# Fitting a helical minibinder to a bacterial RNase H domain

The starting design is a 69-residue minibinder that lays two helices against its target, a bacterial RNase H type-1 domain-containing protein. Together they cover one target helix and the loop leading into it.

Target sequence: MKPRFTISADGGARGNPGPAALGYVIRDSEGKLVKALGEAIGETTNNVAEYRAAVAALKKLKALIGTIRARETEVEVRMDSELVTRHMNRQYKIRDAKLVPLFIELWNATQDYGAVRFHHVPRSDNREADQLVNEALDRPQGNIAI

Starting binder sequence: QNFGFNIETENDKEAYEILVDLMEVLLEMVKNGEDPETAKEAYEAFAAAVKKFLKYDDFDAFLDWLANR

Computed backbone of the complex, before any changes:
Amino acid sequence: MKPRFTISADGGARGNPGPAALGYVIRDSEGKLVKALGEAIGETTNNVAEYRAAVAALKKLKALIGTIRARETEVEVRMDSELVTRHMNRQYKIRDAKLVPLFIELWNATQDYGAVRFHHVPRSDNREADQLVNEALDRPQGNIAI
Amino acid sequence: QNFGFNIETENDKEAYEILVDLMEVLLEMVKNGEDPETAKEAYEAFAAAVKKFLKYDDFDAFLDWLANR
């Protein structure tokens, strides 16, 4: 039986472009938390942030379990981004040139694993990752005064 | 059919199909006059993917073959 992990990933910006963050939660097959992270990523668009979140999560999981184990591992990636999930499932052709390098980076990251499946979920089913994004965006960025 | 690639598994076939689709997107970007810096970034990422997945020594010949399909 191959090891299995679930990743919930989300990215967002306040403005398009605007201050952006990524967030992800990694759980093992028993639902045990492996890693949760929210991180500001500077000024960018929502779609770029969504892509970067999935990339960051897959790279982190590989770093945690190692290259050999990753090749034996199945991963389910849950995102509320219809665009990213449709691109990765080859259900929608990429039309934004800015997303091509990110698609390739994400696809590269998936190839480190035995299998990676992308599931689109409603935002209400992605609350943990969404909360990490919002917390990262709410965090003071060198501005202590209101 | 394919440019000397060793297509032995369903994963190899999927990688080949993805790379062909991406080459078509890159060609459309150039044809449509997309931002040169974005096109360069996409090309560089694509080249790295080809080298990683298809293990080719002659990357330029692969790109020429794809462009002339």

Every structure and binding outcome here comes from computation rather than experiment.

On the binder's first helix, A15, I18 and L19 gather around the target's W107, while L22 meets the target's F103 and I104. Binder E17 forms a salt bridge with target R90. The second helix runs from T38, beside the target's A97 and K98, to F53, beside the target's W107, N108 and Q111.

Each candidate makes one replacement in the baseline, meaning the best design so far. A replacement is carried forward only if it improves predicted binding.

## Around the target's R90 and W107

Binder E28, on the first helix, has no steady contact with the target. Should we worry that E28Y might wreck binding? No, predicted binding stays about the same. The tyrosine finds no lasting partner either. Its binder neighbor M29 picks up contacts with the target's R95 and D96, but these bring no evident benefit, and E28 stays.

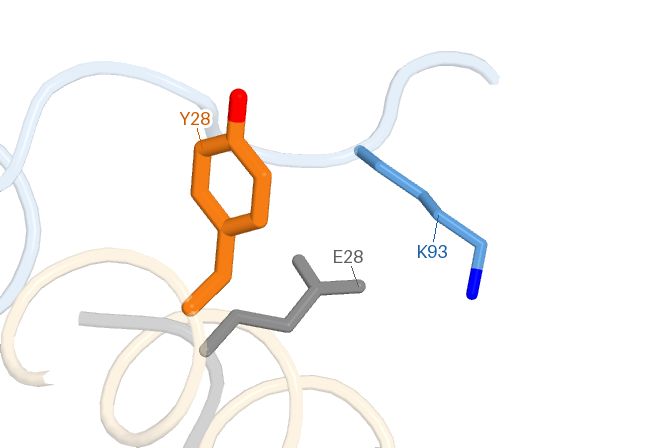
E28Y near target K93, with the old side chain in gray, the new one in orange and target residues in blue. These views use one predicted model apiece and draw its polar contacts as dashes; the description keeps to bonds found in a majority of the models.

Binder I18 nestles against the target's R90, F103 and W107. Is the binder improved by I18L? It appears not, as predicted binding worsens. The candidate has no reliable placement on the target, so its contacts cannot be read. Leucine matches isoleucine in size and is similarly greasy, but it branches farther from the backbone, which suggests that shape matters here.

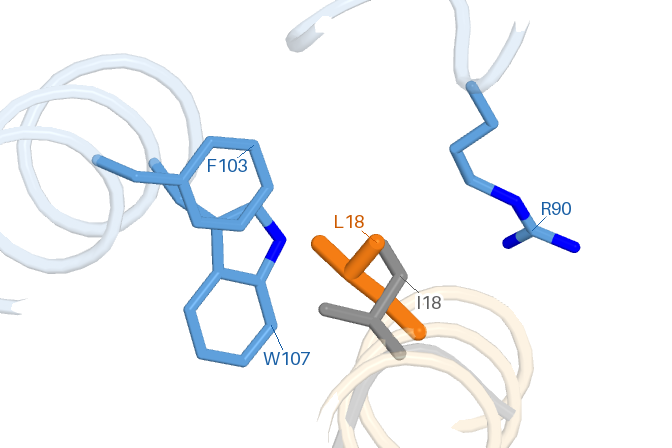
I18L with the target's R90, F103 and W107.

E17Q removes the charge from the binder glutamate that pairs with target R90. What outcome should we expect relative to the baseline? Binding is likely comparable. Glutamine still rests against R90, although the salt bridge is gone. That charge pair may contribute little, as often happens where water competes for both partners.

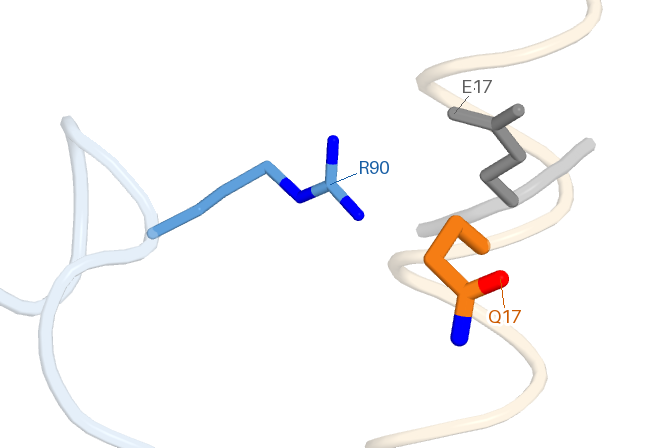
E17Q beside the target's R90.

On the second helix, binder F53 lies against the target's W107, N108 and Q111. Is there reason to fear that F53M will hurt? Yes, binding is predicted to worsen. No trustworthy bound arrangement emerges to show why. One possibility is that a long, flexible methionine fits this surface less well than a flat ring does.

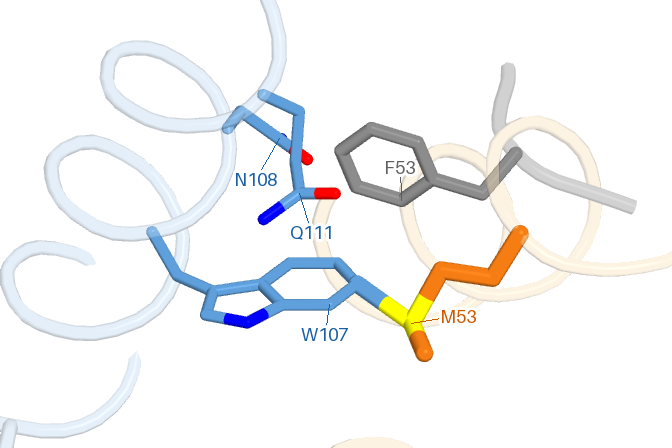
F53M with the target's W107, N108 and Q111.

E17D keeps the negative charge that binder E17 offers to target R90, but on a shorter side chain. Does that make a better binder? Apparently not, since the prediction hardly moves. Aspartate only grazes R90. Taken with the glutamine result, this suggests that the design does not depend on a salt bridge from position 17.

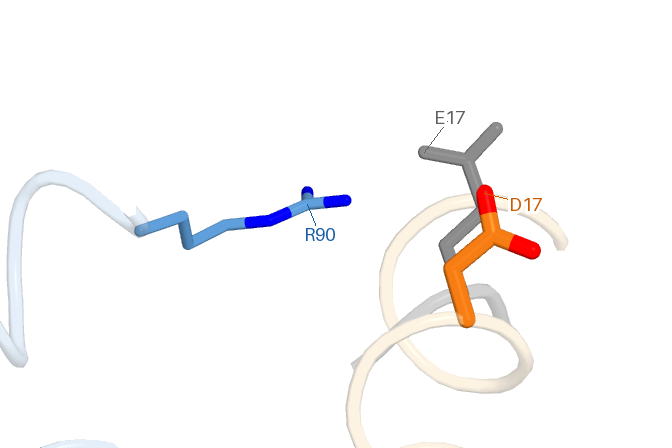
E17D beside the target's R90.

F53L puts a branched aliphatic group where the binder's ring meets target W107, N108 and Q111. How is it expected to compare with the baseline? Binding is likely impaired. As with methionine, the modelled complex is too uncertain to interpret. Being large and hydrophobic does not seem to be enough to stand in for phenylalanine.

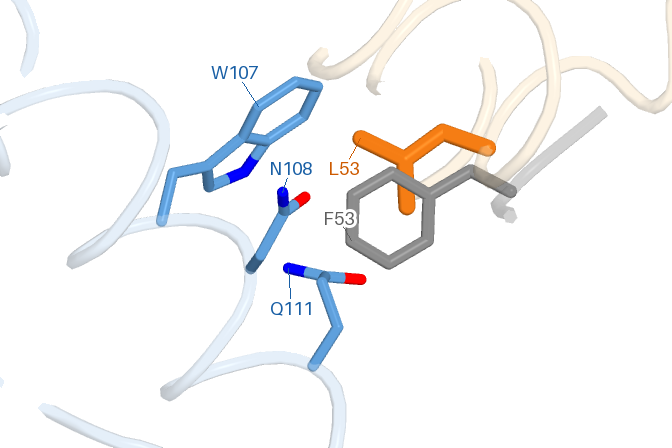
F53L with the target's W107, N108 and Q111.

I18R brings a long, positively charged side chain to the binder position touching target R90, F103 and W107. Should that concern us? Yes, predicted binding weakens, and the candidate settles into no dependable position. A plausible reason is that arginine fits the isoleucine's space poorly and brings a like charge close to R90. The starting design remains the baseline.

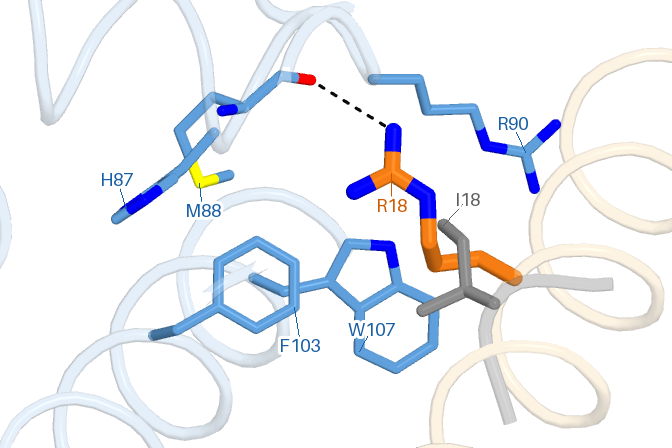
I18R among the target's H87, M88, R90, F103 and W107.

F53Y adds a hydroxyl to the binder ring that contacts target W107, N108 and Q111. Is the binder improved? It appears so, and the predicted gain is large. Tyrosine keeps the packing with W107 and Q111 and forms a hydrogen bond to N108, while binder A42 loses touch with target P101. The hydroxyl may help a bulky ring sit beside polar target groups by offering them a partner in place of displaced water. F53Y joins the baseline.

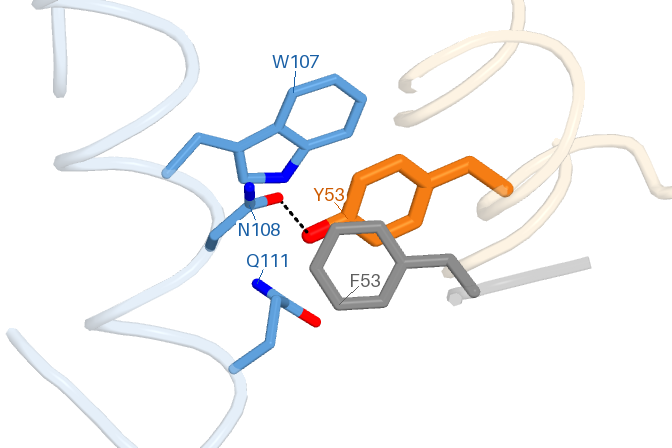
F53Y with the target's W107, N108 and Q111.

Binder E14, on the first helix, only brushes target R90. What is the expected effect of E14I on the new baseline? Binding is likely much impaired, and no convincing bound structure is found. So light a contact does not explain so large a loss. Glutamate may supply a useful attraction to R90, or a beta-branched hydrophobic residue may suit this part of the helix poorly. E14 is retained.

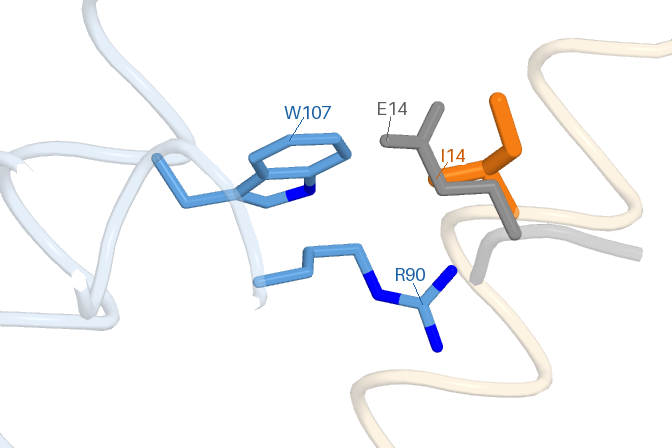
E14I near the target's R90 and W107.

## Along the target helix, from A97 to Q111

Binder F46, on the second helix, makes only glancing contact with target I104. Should we worry about losing its ring through F46I? No, this replacement is predicted to enhance binding. Isoleucine packs against target V100, although binder V25 gives up its contact with target I94. The smaller branched side chain probably fits this hydrophobic stretch more neatly. The baseline now carries F46I and F53Y.

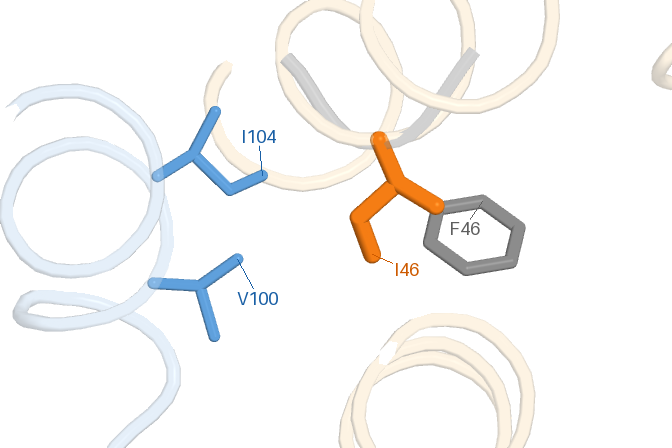
F46I with the target's V100 and I104.

Binder Y53 leans on target W107 and Q111 and hydrogen-bonds to N108. Does Y53I improve the design? It appears not, as predicted binding falls sharply. Isoleucine still touches W107 and Q111, and binder I46 gains contact with target I104, but the hydrogen bond disappears. A bulky nonpolar group may shield N108 from water while offering nothing in return. Y53 stays.

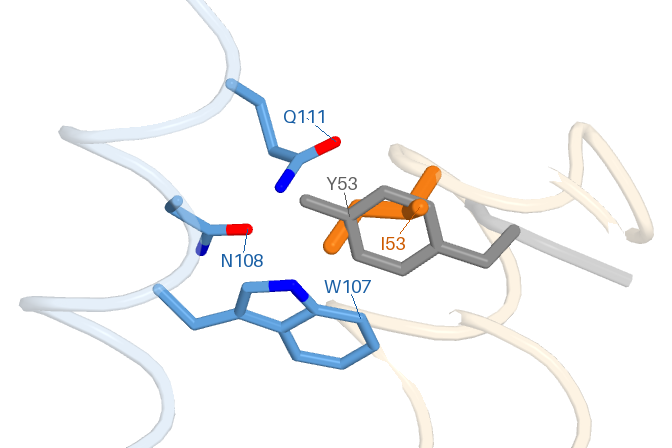
Y53I with the target's W107, N108 and Q111.

In the current baseline, the small binder residue A49 sits against target I104. Where should A49M leave binding? Likely weaker than the baseline. Methionine reaches both I104 and W107 on the target, and binder N11 gains a hydrogen bond to target Q111, but binder L19 loses its hold on W107. The added bulk may disturb how the first helix sits, at a cost the new contacts do not repay.

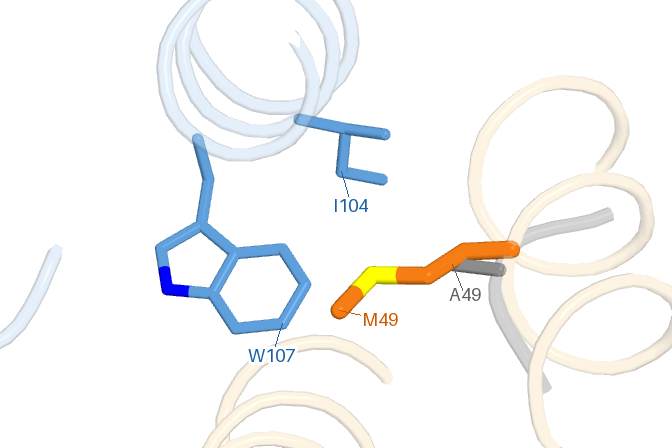
A49M with the target's I104 and W107.

Binder M29, late in the first helix, touches target A97. Is M29H a threat to binding? No, the prediction is that it helps. Histidine keeps the A97 contact, while binder V25 now meets target V100 and binder I46 meets target I104. The benefit may come from closer seating of these hydrophobic neighbors, since histidine itself gains no new partner. M29H enters the baseline alongside F46I and F53Y.

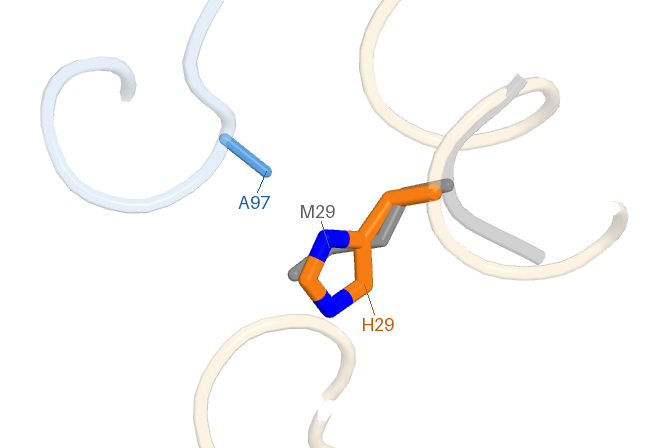
M29H beside the target's A97.

## The hydrophobic patch of F103, I104 and W107

A49F places an aromatic ring where the binder's alanine meets target I104. Is the binder better for it? It seems not, because computed binding worsens. Phenylalanine keeps the I104 contact, and binder E14 and V25 gain contacts with target W107 and I94, respectively. However, binder A15 and L19 both come away from W107, and binder D21 loses its salt bridge to target K93. As with methionine, extra bulk here appears to unsettle the first helix, so A49 stays.

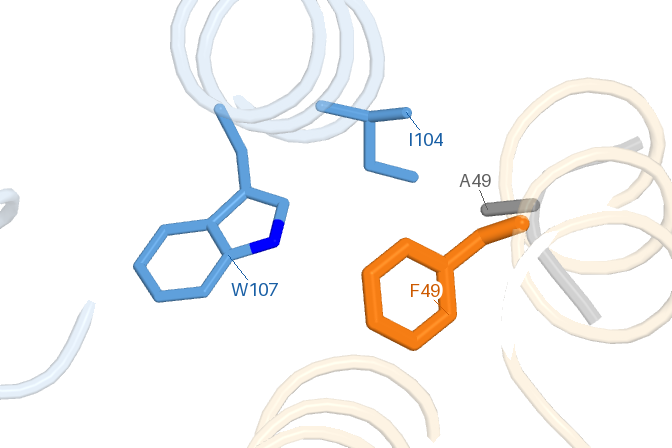
A49F with the target's I104 and W107.

Binder L22 is tucked against the target's V100, F103 and I104. How is L22F expected to fare against the baseline? Likely about the same. The ring keeps those partners and also reaches target I94. Meanwhile, binder V25 trades target V100 for R95, binder A42 loses V100, and binder I46 loses I104. The gains and losses may roughly cancel, and leucine is kept.

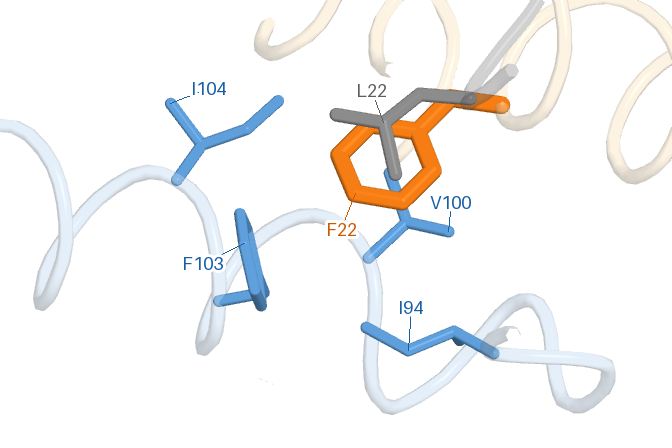
L22F among the target's I94, V100, F103 and I104.

Y53A removes both the binder ring that rests on target W107 and Q111 and the hydroxyl that bonds to N108. Should we worry about binding? No, the prediction is essentially unchanged, even though alanine only skims W107. The contacts alone do not explain this. Perhaps a small residue leaves the polar target groups open to water, avoiding a penalty that larger nonpolar residues pay and tyrosine offsets with its hydrogen bond. The baseline keeps Y53.

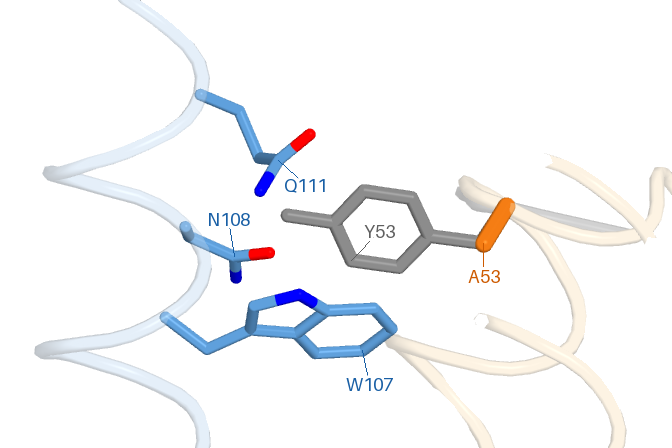
Y53A with the target's W107, N108 and Q111.

Binder A15 presents its methyl group to target W107. Is the design improved by A15V? It appears not, with predicted binding about level. Valine touches the same tryptophan and finds no additional partner. There seems to be room for a slightly larger side chain but no reward for it, so A15 remains.

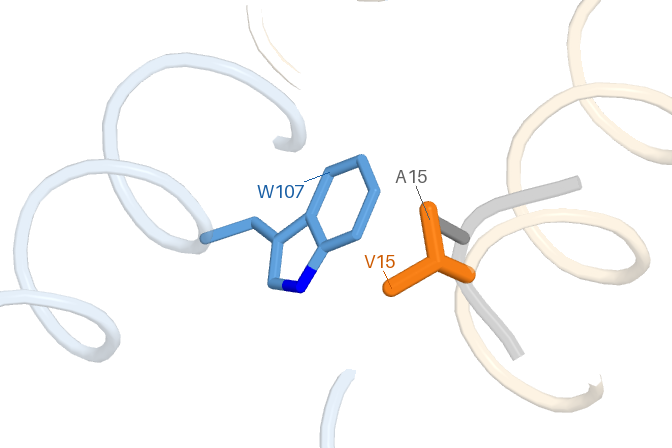
A15V beside the target's W107.

## The interface as a whole

The best design in the series combines M29H, F46I and F53Y. Its predicted binding is far better than that of the starting design, and its interface is modelled with confidence.

Final binder sequence: QNFGFNIETENDKEAYEILVDLMEVLLEHVKNGEDPETAKEAYEAIAAAVKKYLKYDDFDAFLDWLANR

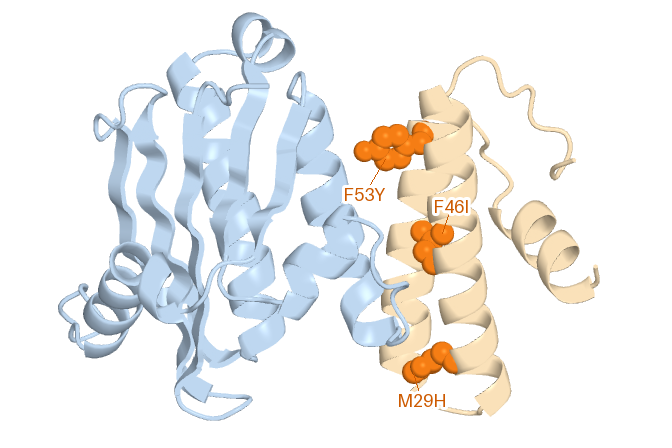
The whole final complex, with the target in pale blue, the binder in pale orange and the side chains that differ from the start as orange spheres.

The predictions favor a closely fitted hydrophobic face against the target's V100, F103, I104 and W107. Binder A15, I18, L19, L22 and V25 supply it from the first helix, and A42, I46 and A49 from the second. Shape seems to count for more than size. Position 18 prefers isoleucine to leucine or arginine, position 46 prefers isoleucine to phenylalanine, and position 49 does best kept small. Positions 15 and 22 tolerate somewhat larger hydrophobic residues without gaining from them.

Around that face, the predictions favor histidine over methionine at binder position 29, next to target A97, and glutamate over isoleucine at position 14, which forms a salt bridge with target R90 in the final model. Binder D21 pairs with target K93, though no candidate tests it directly, and the charge on binder E17 appears dispensable. At position 53, tyrosine is the best of the larger side chains tried, plausibly because it both packs against target W107 and bonds to N108. Alanine does about as well, however, so neither the ring nor the bond looks essential.

For predicted binding, the things to avoid are bulky, purely nonpolar residues at 53, a reshaped or positively charged side chain at 18, a hydrophobic substitute for the glutamate at 14, and bulk at 49 that may ease the first helix away from the target's W107.